# Fitting a Nanobody to a Bacterial Aspartic Protease

How do you bind a surface where greasy side chains, acidic groups and exposed backbone lie side by side? Covering hydrocarbon is usually rewarding, but polar groups stripped of water need new partners. That is the problem our target, a bacterial clan AA aspartic protease, poses for a nanobody.

Target sequence: MGLTYAEIELANAGEIYLAQRGYMIPENIKRKTVKALVDSAYMLAINEQIKDELNLLKVDEQLAELADGSKIKLEIVGPVEVRFENRRANVDAMVLPGDSEVLLGAVPLEELDVVILPSEQRLVVNPASPDIAKKSLK

Starting nanobody: QVQLVESGGGLVQVGGSLRLSCVVSGSVGSIKIQGWYRQAPGKRREMVADILKDGILFYAGSVKGRFTISRDNAKKTSYLQMNNVKPEDTGVYYCRLISESDYWGQGTQVTVSS

Predicted starting complex, target first:
Amino acid sequence: MGLTYAEIELANAGEIYLAQRGYMIPENIKRKTVKALVDSAYMLAINEQIKDELNLLKVDEQLAELADGSKIKLEIVGPVEVRFENRRANVDAMVLPGDSEVLLGAVPLEELDVVILPSEQRLVVNPASPDIAKKSLK
Amino acid sequence: QVQLVESGGGLVQVGGSLRLSCVVSGSVGSIKIQGWYRQAPGKRREMVADILKDGILFYAGSVKGRFTISRDNAKKTSYLQMNNVKPEDTGVYYCRLISESDYWGQGTQVTVSS
Repeated sequence: MGLTYAEIELANAGEIYLAQRGYMIPENIKRKTVKALVDSAYMLAINEQIKDELNLLKVDEQLAELADGSKIKLEIVGPVEVRFENRRANVDAMVLPGDSEVLLGAVPLEELDVVILPSEQRLVVNPASPDIAKKSLK
Repeated sequence: QVQLVESGGGLVQVGGSLRLSCVVSGSVGSIKIQGWYRQAPGKRREMVADILKDGILFYAGSVKGRFTISRDNAKKTSYLQMNNVKPEDTGVYYCRLISESDYWGQGTQVTVSS
């Protein structure tokens, strides 16, 4: 079974809002298309370069344990607009150190209403509702 | 050819402990993520614990503080220490390794009895 990657577009949702309100020229919104490893980690994870390129601001922090027993603070930044095909979602992202791969985790996958086809190594929009995202009401 | 083989599953009483092991055989590329997942009857398979490339650990909220993931790279083995188990921990536990491909074990049953 091979790796599942998806091409997604990331943008600073705060800048999109400012542009919609007339405080920023829409052409100045930073966007970046990335190849994300589709993983079942719980949230979107990005690296420092993407954080900086998209002008993303810290909104929180999380203490994470390392395998050697030590602890590290990870920044939470956002909101990030994630686009995949005809889906979009606004989520926060965890900033991993160095040049780590982008991870598309369970939270953004649920928000986008997409499914993994493991045998095809492909991410697709939910075939039960291809035109509009179907989200669980809990 | 890469194979992941879980062991250590079985019957455990509520509040008890169990240690799962996953041995990787064959040659894998650079490991991106190594972890444990579980599937309860009638539910989707869910992440239990992950070790990222940089050594960062993630745990599902339902197991945080009770389960510990670790690995021994020399033995090509990952471990899931399950402490203070609850009935909702019942399910099939799968080890996973993401490197050049997405590898899964066959699963080991854990049953928590009251």

All the structures and binding outcomes here are computed, not measured. Numbering runs sequentially along each chain, without an antibody scheme. We compare each variant with the current lead, initially the starting nanobody.

## 1. L57R and F58Y

Carrying L57R and F58Y, the binder is predicted to attach far less firmly. In the lead's CDR2 loop, Leu57 pairs its backbone with target Glu65 and rests against Glu65, Leu66 and Ala67, while Phe58 touches target Met94. The variant has no reliable pose, so we can only suspect that added polarity suits this patch poorly.

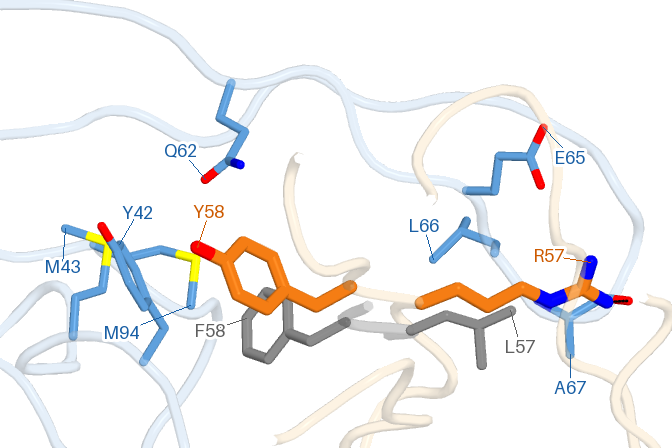
L57R and F58Y, with old side chains gray, new ones orange, and target residues, including Glu65, Leu66 and Met94, blue. These views use one predicted model apiece and draw its polar contacts as dashes; only those that persist from model to model count as bonds in the text.

## 2. K32Y and K53G

K32Y with K53G yields a binder expected to grip much more weakly than the current lead. We give up a salt bridge from Lys32, in CDR1, to target Glu101; Lys53, in CDR2, has no steady partner to lose. Both mutations remove positive charge near an acidic surface, a plausible cost, but there is no trustworthy pose to check.

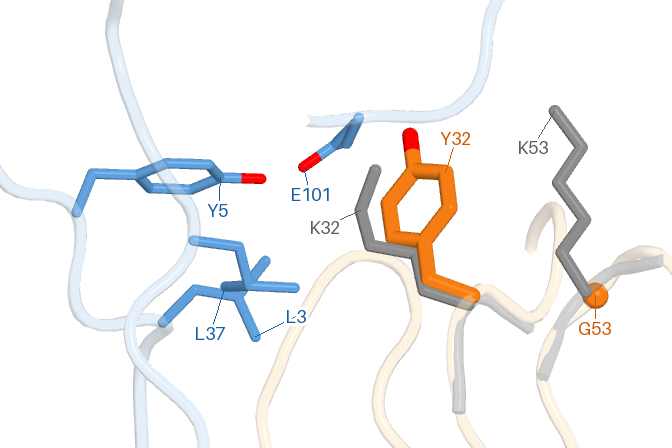
K32Y and K53G, shown with target Leu3, Tyr5, Leu37 and Glu101.

## 3. L57I and I98V

Looking at L57I and I98V, the predicted verdict is about neutral. The binder's Ile57 keeps leucine's contacts, and Val98, in CDR3, touches target Leu3 as isoleucine does. Similar chemistry makes similar contacts, and the lead stands.

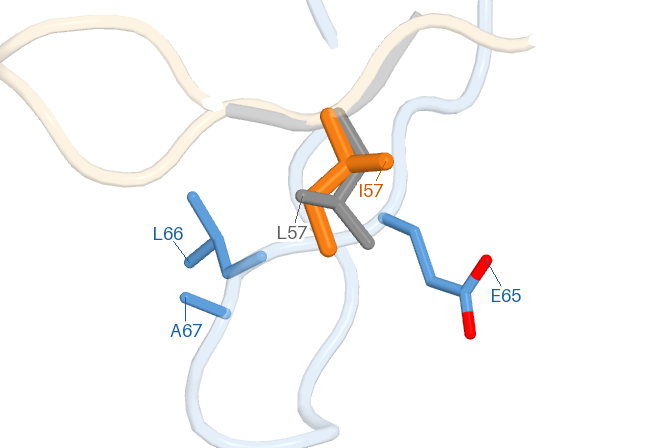
L57I beside target Glu65, Leu66 and Ala67.

## 4. D54Y and L57I

With D54Y and L57I, the binder is predicted to attach more firmly. In CDR2, Asp54's hydrogen bond to target Ser100 gives way to a tyrosine that lies against target Pro97 and Gly98 and hydrogen-bonds to Asp99. Binder Lys53 gains a salt bridge to that same aspartate, while binder Lys32 and Ser101 gain hydrogen bonds to target Tyr5 and Met1, respectively.

Ile57's contacts are unchanged, so it is tempting to credit tyrosine, but the mutations arrive together. We carry both forward.

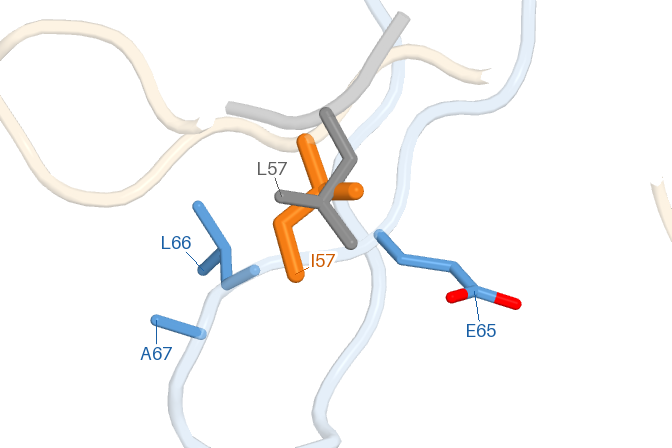
L57I, here paired with D54Y, against target Glu65, Leu66 and Ala67.

## 5. G55R and D102F

G55R and D102F yield a weaker modelled grip than the current lead's. In CDR2, Arg55 keeps glycine's backbone bond to target Ala67 and adds packing there. In CDR3, Phe102 keeps aspartate's contact with target Leu3 and adds packing and a backbone bond to Met1. Elsewhere, binder Lys32 loses target Tyr5, and binder Ile56 loses target Leu66. Those losses may outweigh the gains, and we keep neither mutation.

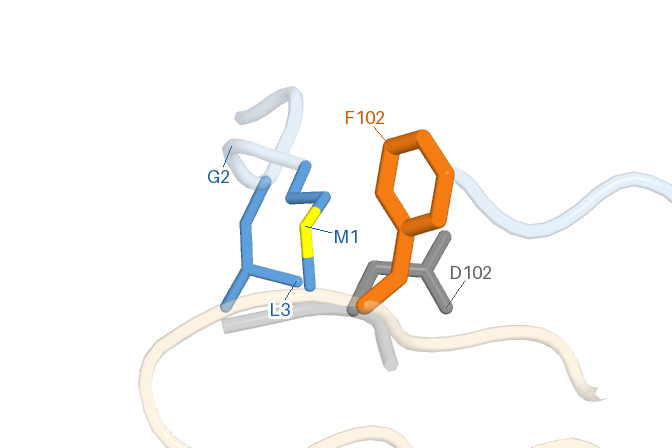
D102F beside target Met1, Gly2 and Leu3.

## 6. I56Q

For I56Q, the computed binding verdict is unfavorable. Ile56, in CDR2, nestles among target Leu66, Leu74 and Pro97. Glutamine loses Leu74, and the hydrogen bonds from binder Lys32 and Ser101 disappear too. An amide is probably a poor match for such nonpolar neighbors.

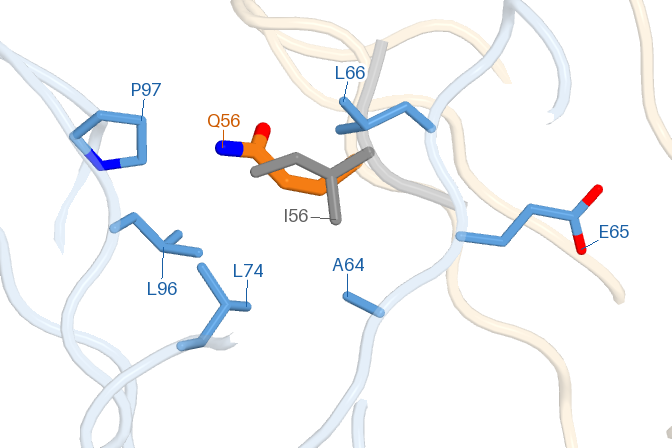
I56Q among target Leu66, Leu74 and Pro97.

## 7. L52P

Carrying L52P, the binder is expected to hold on far less firmly. In the current lead, this CDR2 leucine sits against target Tyr42 and Leu96, whereas proline only grazes target Leu103. Proline also restricts the backbone and lacks an amide hydrogen, so it may distort the loop as well.

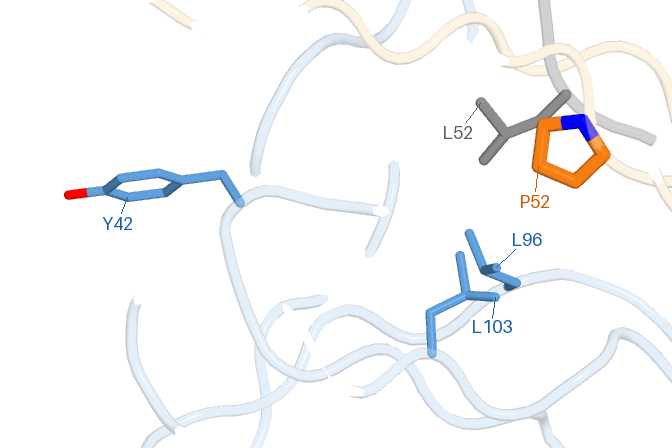
L52P with target Tyr42, Leu96 and Leu103.

## 8. D102L

D102L yields a binder predicted to grip more firmly than the current lead. Where the binder's Asp102 touches target Leu3, leucine packs against Met1 and forms a backbone hydrogen bond with it. Binder Lys32 and Ser101 lose their hydrogen bonds, so those appear dispensable. Leucine plausibly suits the target's greasy amino terminus better than a carboxylate does. This becomes our lead.

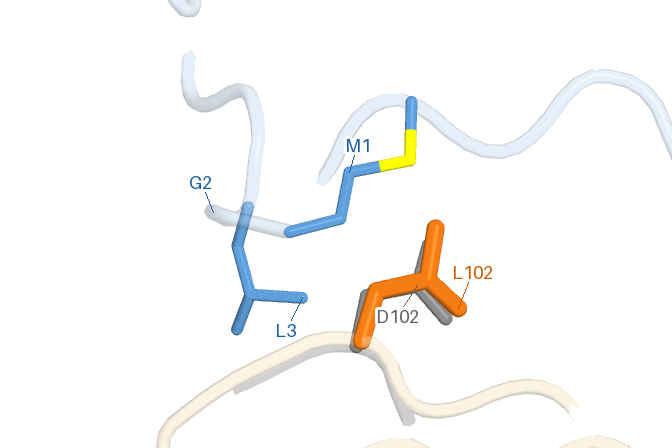
D102L beside target Met1, Gly2 and Leu3.

## 9. S101I

Looking at S101I, the predicted verdict is unfavorable. Ser101, in CDR3, only brushes target Met1 and Leu3, and isoleucine only brushes Leu3, while binder Leu102 gains packing against that same leucine. These contacts don't explain the decline. Serine stays.

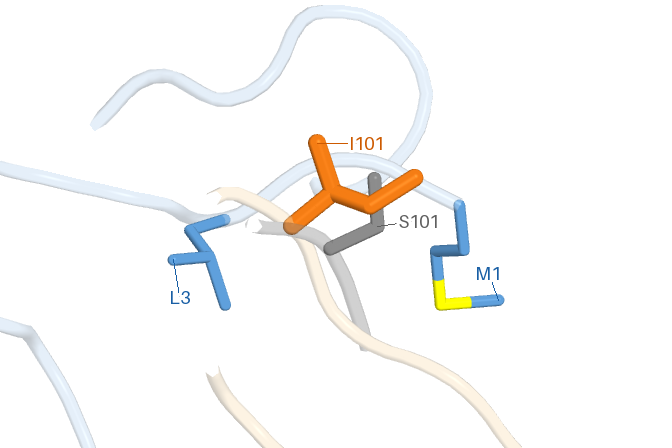
S101I near target Met1 and Leu3.

## 10. R96I and I98K

With R96I and I98K, the binder is expected to attach more firmly. Notice how the positive charge moves within CDR3. Arg96's salt bridge to target Asp39 goes, and Ile96 finds no steady partner. Position 98 trades packing against target Leu3 for a salt bridge to Glu101 and a hydrogen bond to Tyr5.

The wider interface shifts too. Binder Met47, Ile51 and Leu52 pick up target Tyr42, Ala67 and Leu103, respectively, while Leu52 leaves Tyr42, and binder Ile56 and Phe58 leave target Leu74. The charge may simply be better placed now. Both mutations join the lead.

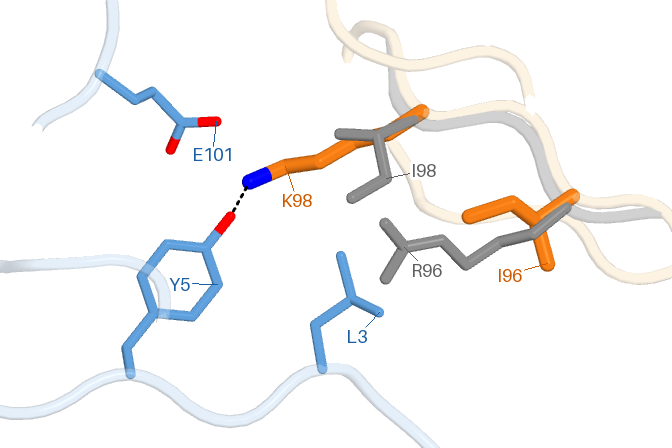
R96I and I98K near target Leu3, Tyr5 and Glu101, with the old binder laid onto the new pose.

## 11. Y54L and I57F

Y54L and I57F yield a far weaker computed grip than the current lead's. Binder Leu54 retains target Pro97 but loses Gly98 and Asp99, and takes over the backbone bond to Ala67 from binder Gly55. Phe57 merely packs against target Glu65, losing its backbone bond and its other neighbors. The CDR2 loop seems to slip along the target strand, though we can't say which mutation is responsible.

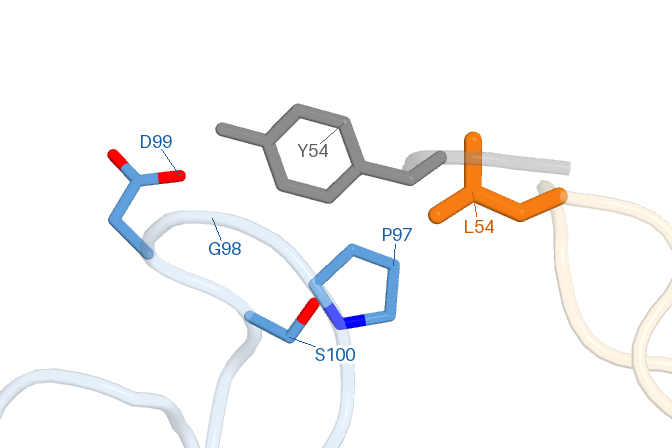
Y54L beside target Pro97, Gly98, Asp99 and Ser100.

## 12. K53G and I57L

For K53G with I57L, the modelled verdict is unfavorable. Target Asp99 loses both its salt bridge to binder Lys53 and its hydrogen bond to binder Tyr54. Leu57 keeps isoleucine's contacts. The polar losses are the visible change, but this pair cannot tell us whether they are the cause.

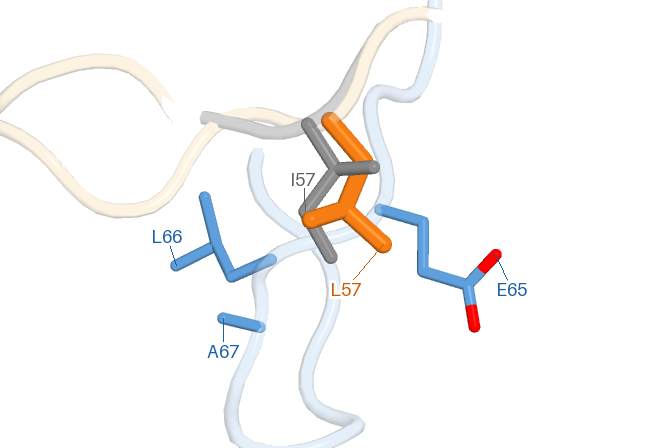
I57L, here paired with K53G, against target Glu65, Leu66 and Ala67.

## 13. Y54I and F58R

Carrying Y54I and F58R, the binder is predicted to attach much less firmly. We remove two CDR2 rings: Tyr54, which meets target Pro97 through Asp99, and Phe58, which by now lies against target Tyr42 and Leu103. No dependable pose emerges. Lost packing and a charge in a nonpolar patch are reasonable suspects.

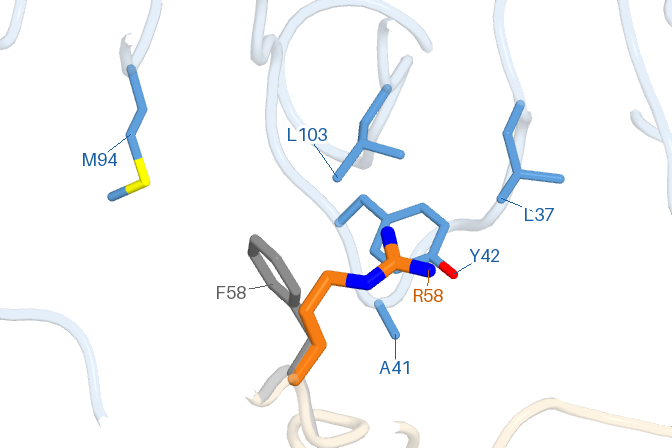
F58R near target Tyr42, Met94 and Leu103, with the variant laid onto the earlier design's pose.

## 14. G55F

G55F yields a binder expected to grip far more loosely than the current lead. Phenylalanine keeps the backbone bond to target Ala67 and adds packing there, and binder Ile56 regains target Leu74, so contacts don't account for the result. Perhaps this loop needs a backbone shape that glycine adopts easily, which would also fit the earlier variant containing G55R.

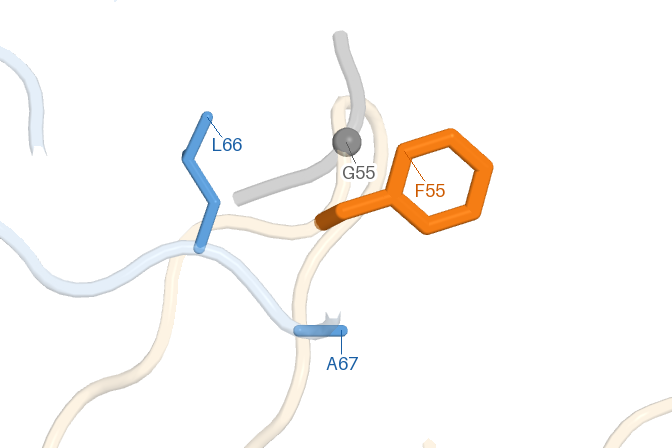
G55F beside target Leu66 and Ala67.

## 15. I57L

Looking at I57L alone, the predicted verdict is strongly unfavorable. Contacts with target Glu65, Leu66 and Ala67 persist, and binder Ile56 regains target Leu74, leaving no obvious explanation. Isoleucine's branching may favor an extended backbone, but any advantage seems to depend on context, since variant 3 is about neutral. And because variant 12 includes this mutation yet suffers less, we cannot blame its decline on losing Lys53.

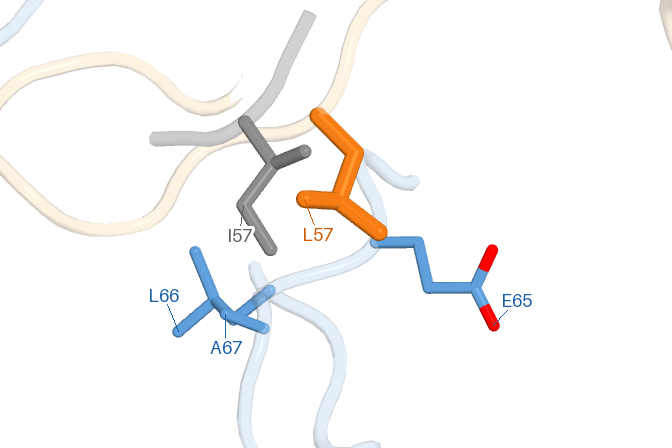
I57L beside target Glu65, Leu66 and Ala67.

## 16. K98I

With K98I, the binder is predicted to attach far less firmly. Isoleucine packs against target Leu3 and Leu37 but gives up lysine's bonds to Tyr5 and Glu101. Binder Ile96 remains, so this isolates Lys98 and suggests that its polar partnerships are central to the gain in variant 10. Lysine stays.

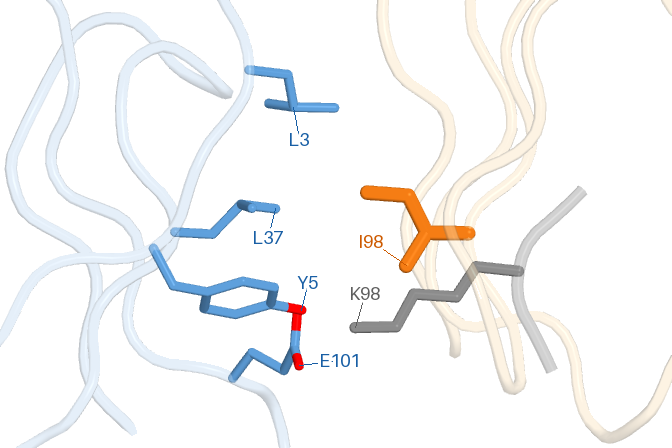
K98I among target Leu3, Tyr5, Leu37 and Glu101.

## What this target wants

The best design overall is variant 10, carrying D54Y, L57I, R96I, I98K and D102L. It has a confidently modelled interface and is predicted to bind far better than the start.

Final sequence: QVQLVESGGGLVQVGGSLRLSCVVSGSVGSIKIQGWYRQAPGKRREMVADILKYGIIFYAGSVKGRFTISRDNAKKTSYLQMNNVKPEDTGVYYCILKSESLYWGQGTQVTVSS

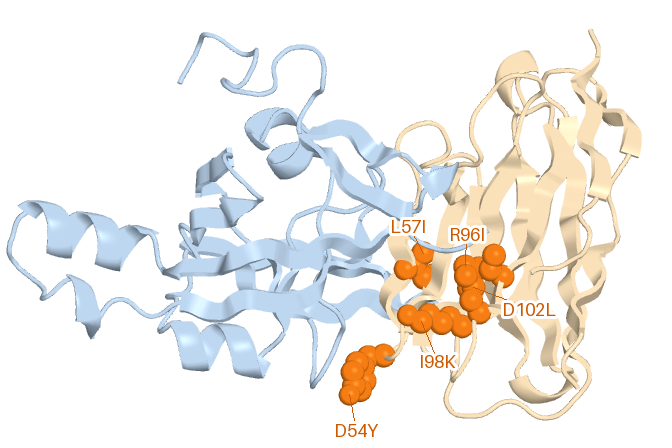
The final complex, with the target pale blue, the binder pale orange, and side chains that differ from the start as orange spheres.

The predictions favor a CDR2 whose backbone pairs with target Ala67 and Glu65 through glycine at 55 and isoleucine at 57. Around that pairing, they favor nonpolar side chains at binder positions 52, 56 and 58, and a tyrosine at 54 that both packs and hydrogen-bonds, although the evidence for 54 and 58 comes only from paired mutations.

In CDR3, they favor lysine at 98, facing target Tyr5 and Glu101, and leucine at 102, against the target's amino terminus. Framework residues, including Tyr37, Arg44, Met47 and Trp104, also make contact, but their preferences are untested.

The predictions argue against proline at 52, bulk at 55, an amide at 56, leucine at 57 in this background, and isoleucine at 98 or 101. Extra hydrocarbon alone is not enough: the favored binder covers the greasy patches while keeping its backbone pairing and a positive charge beside target Glu101.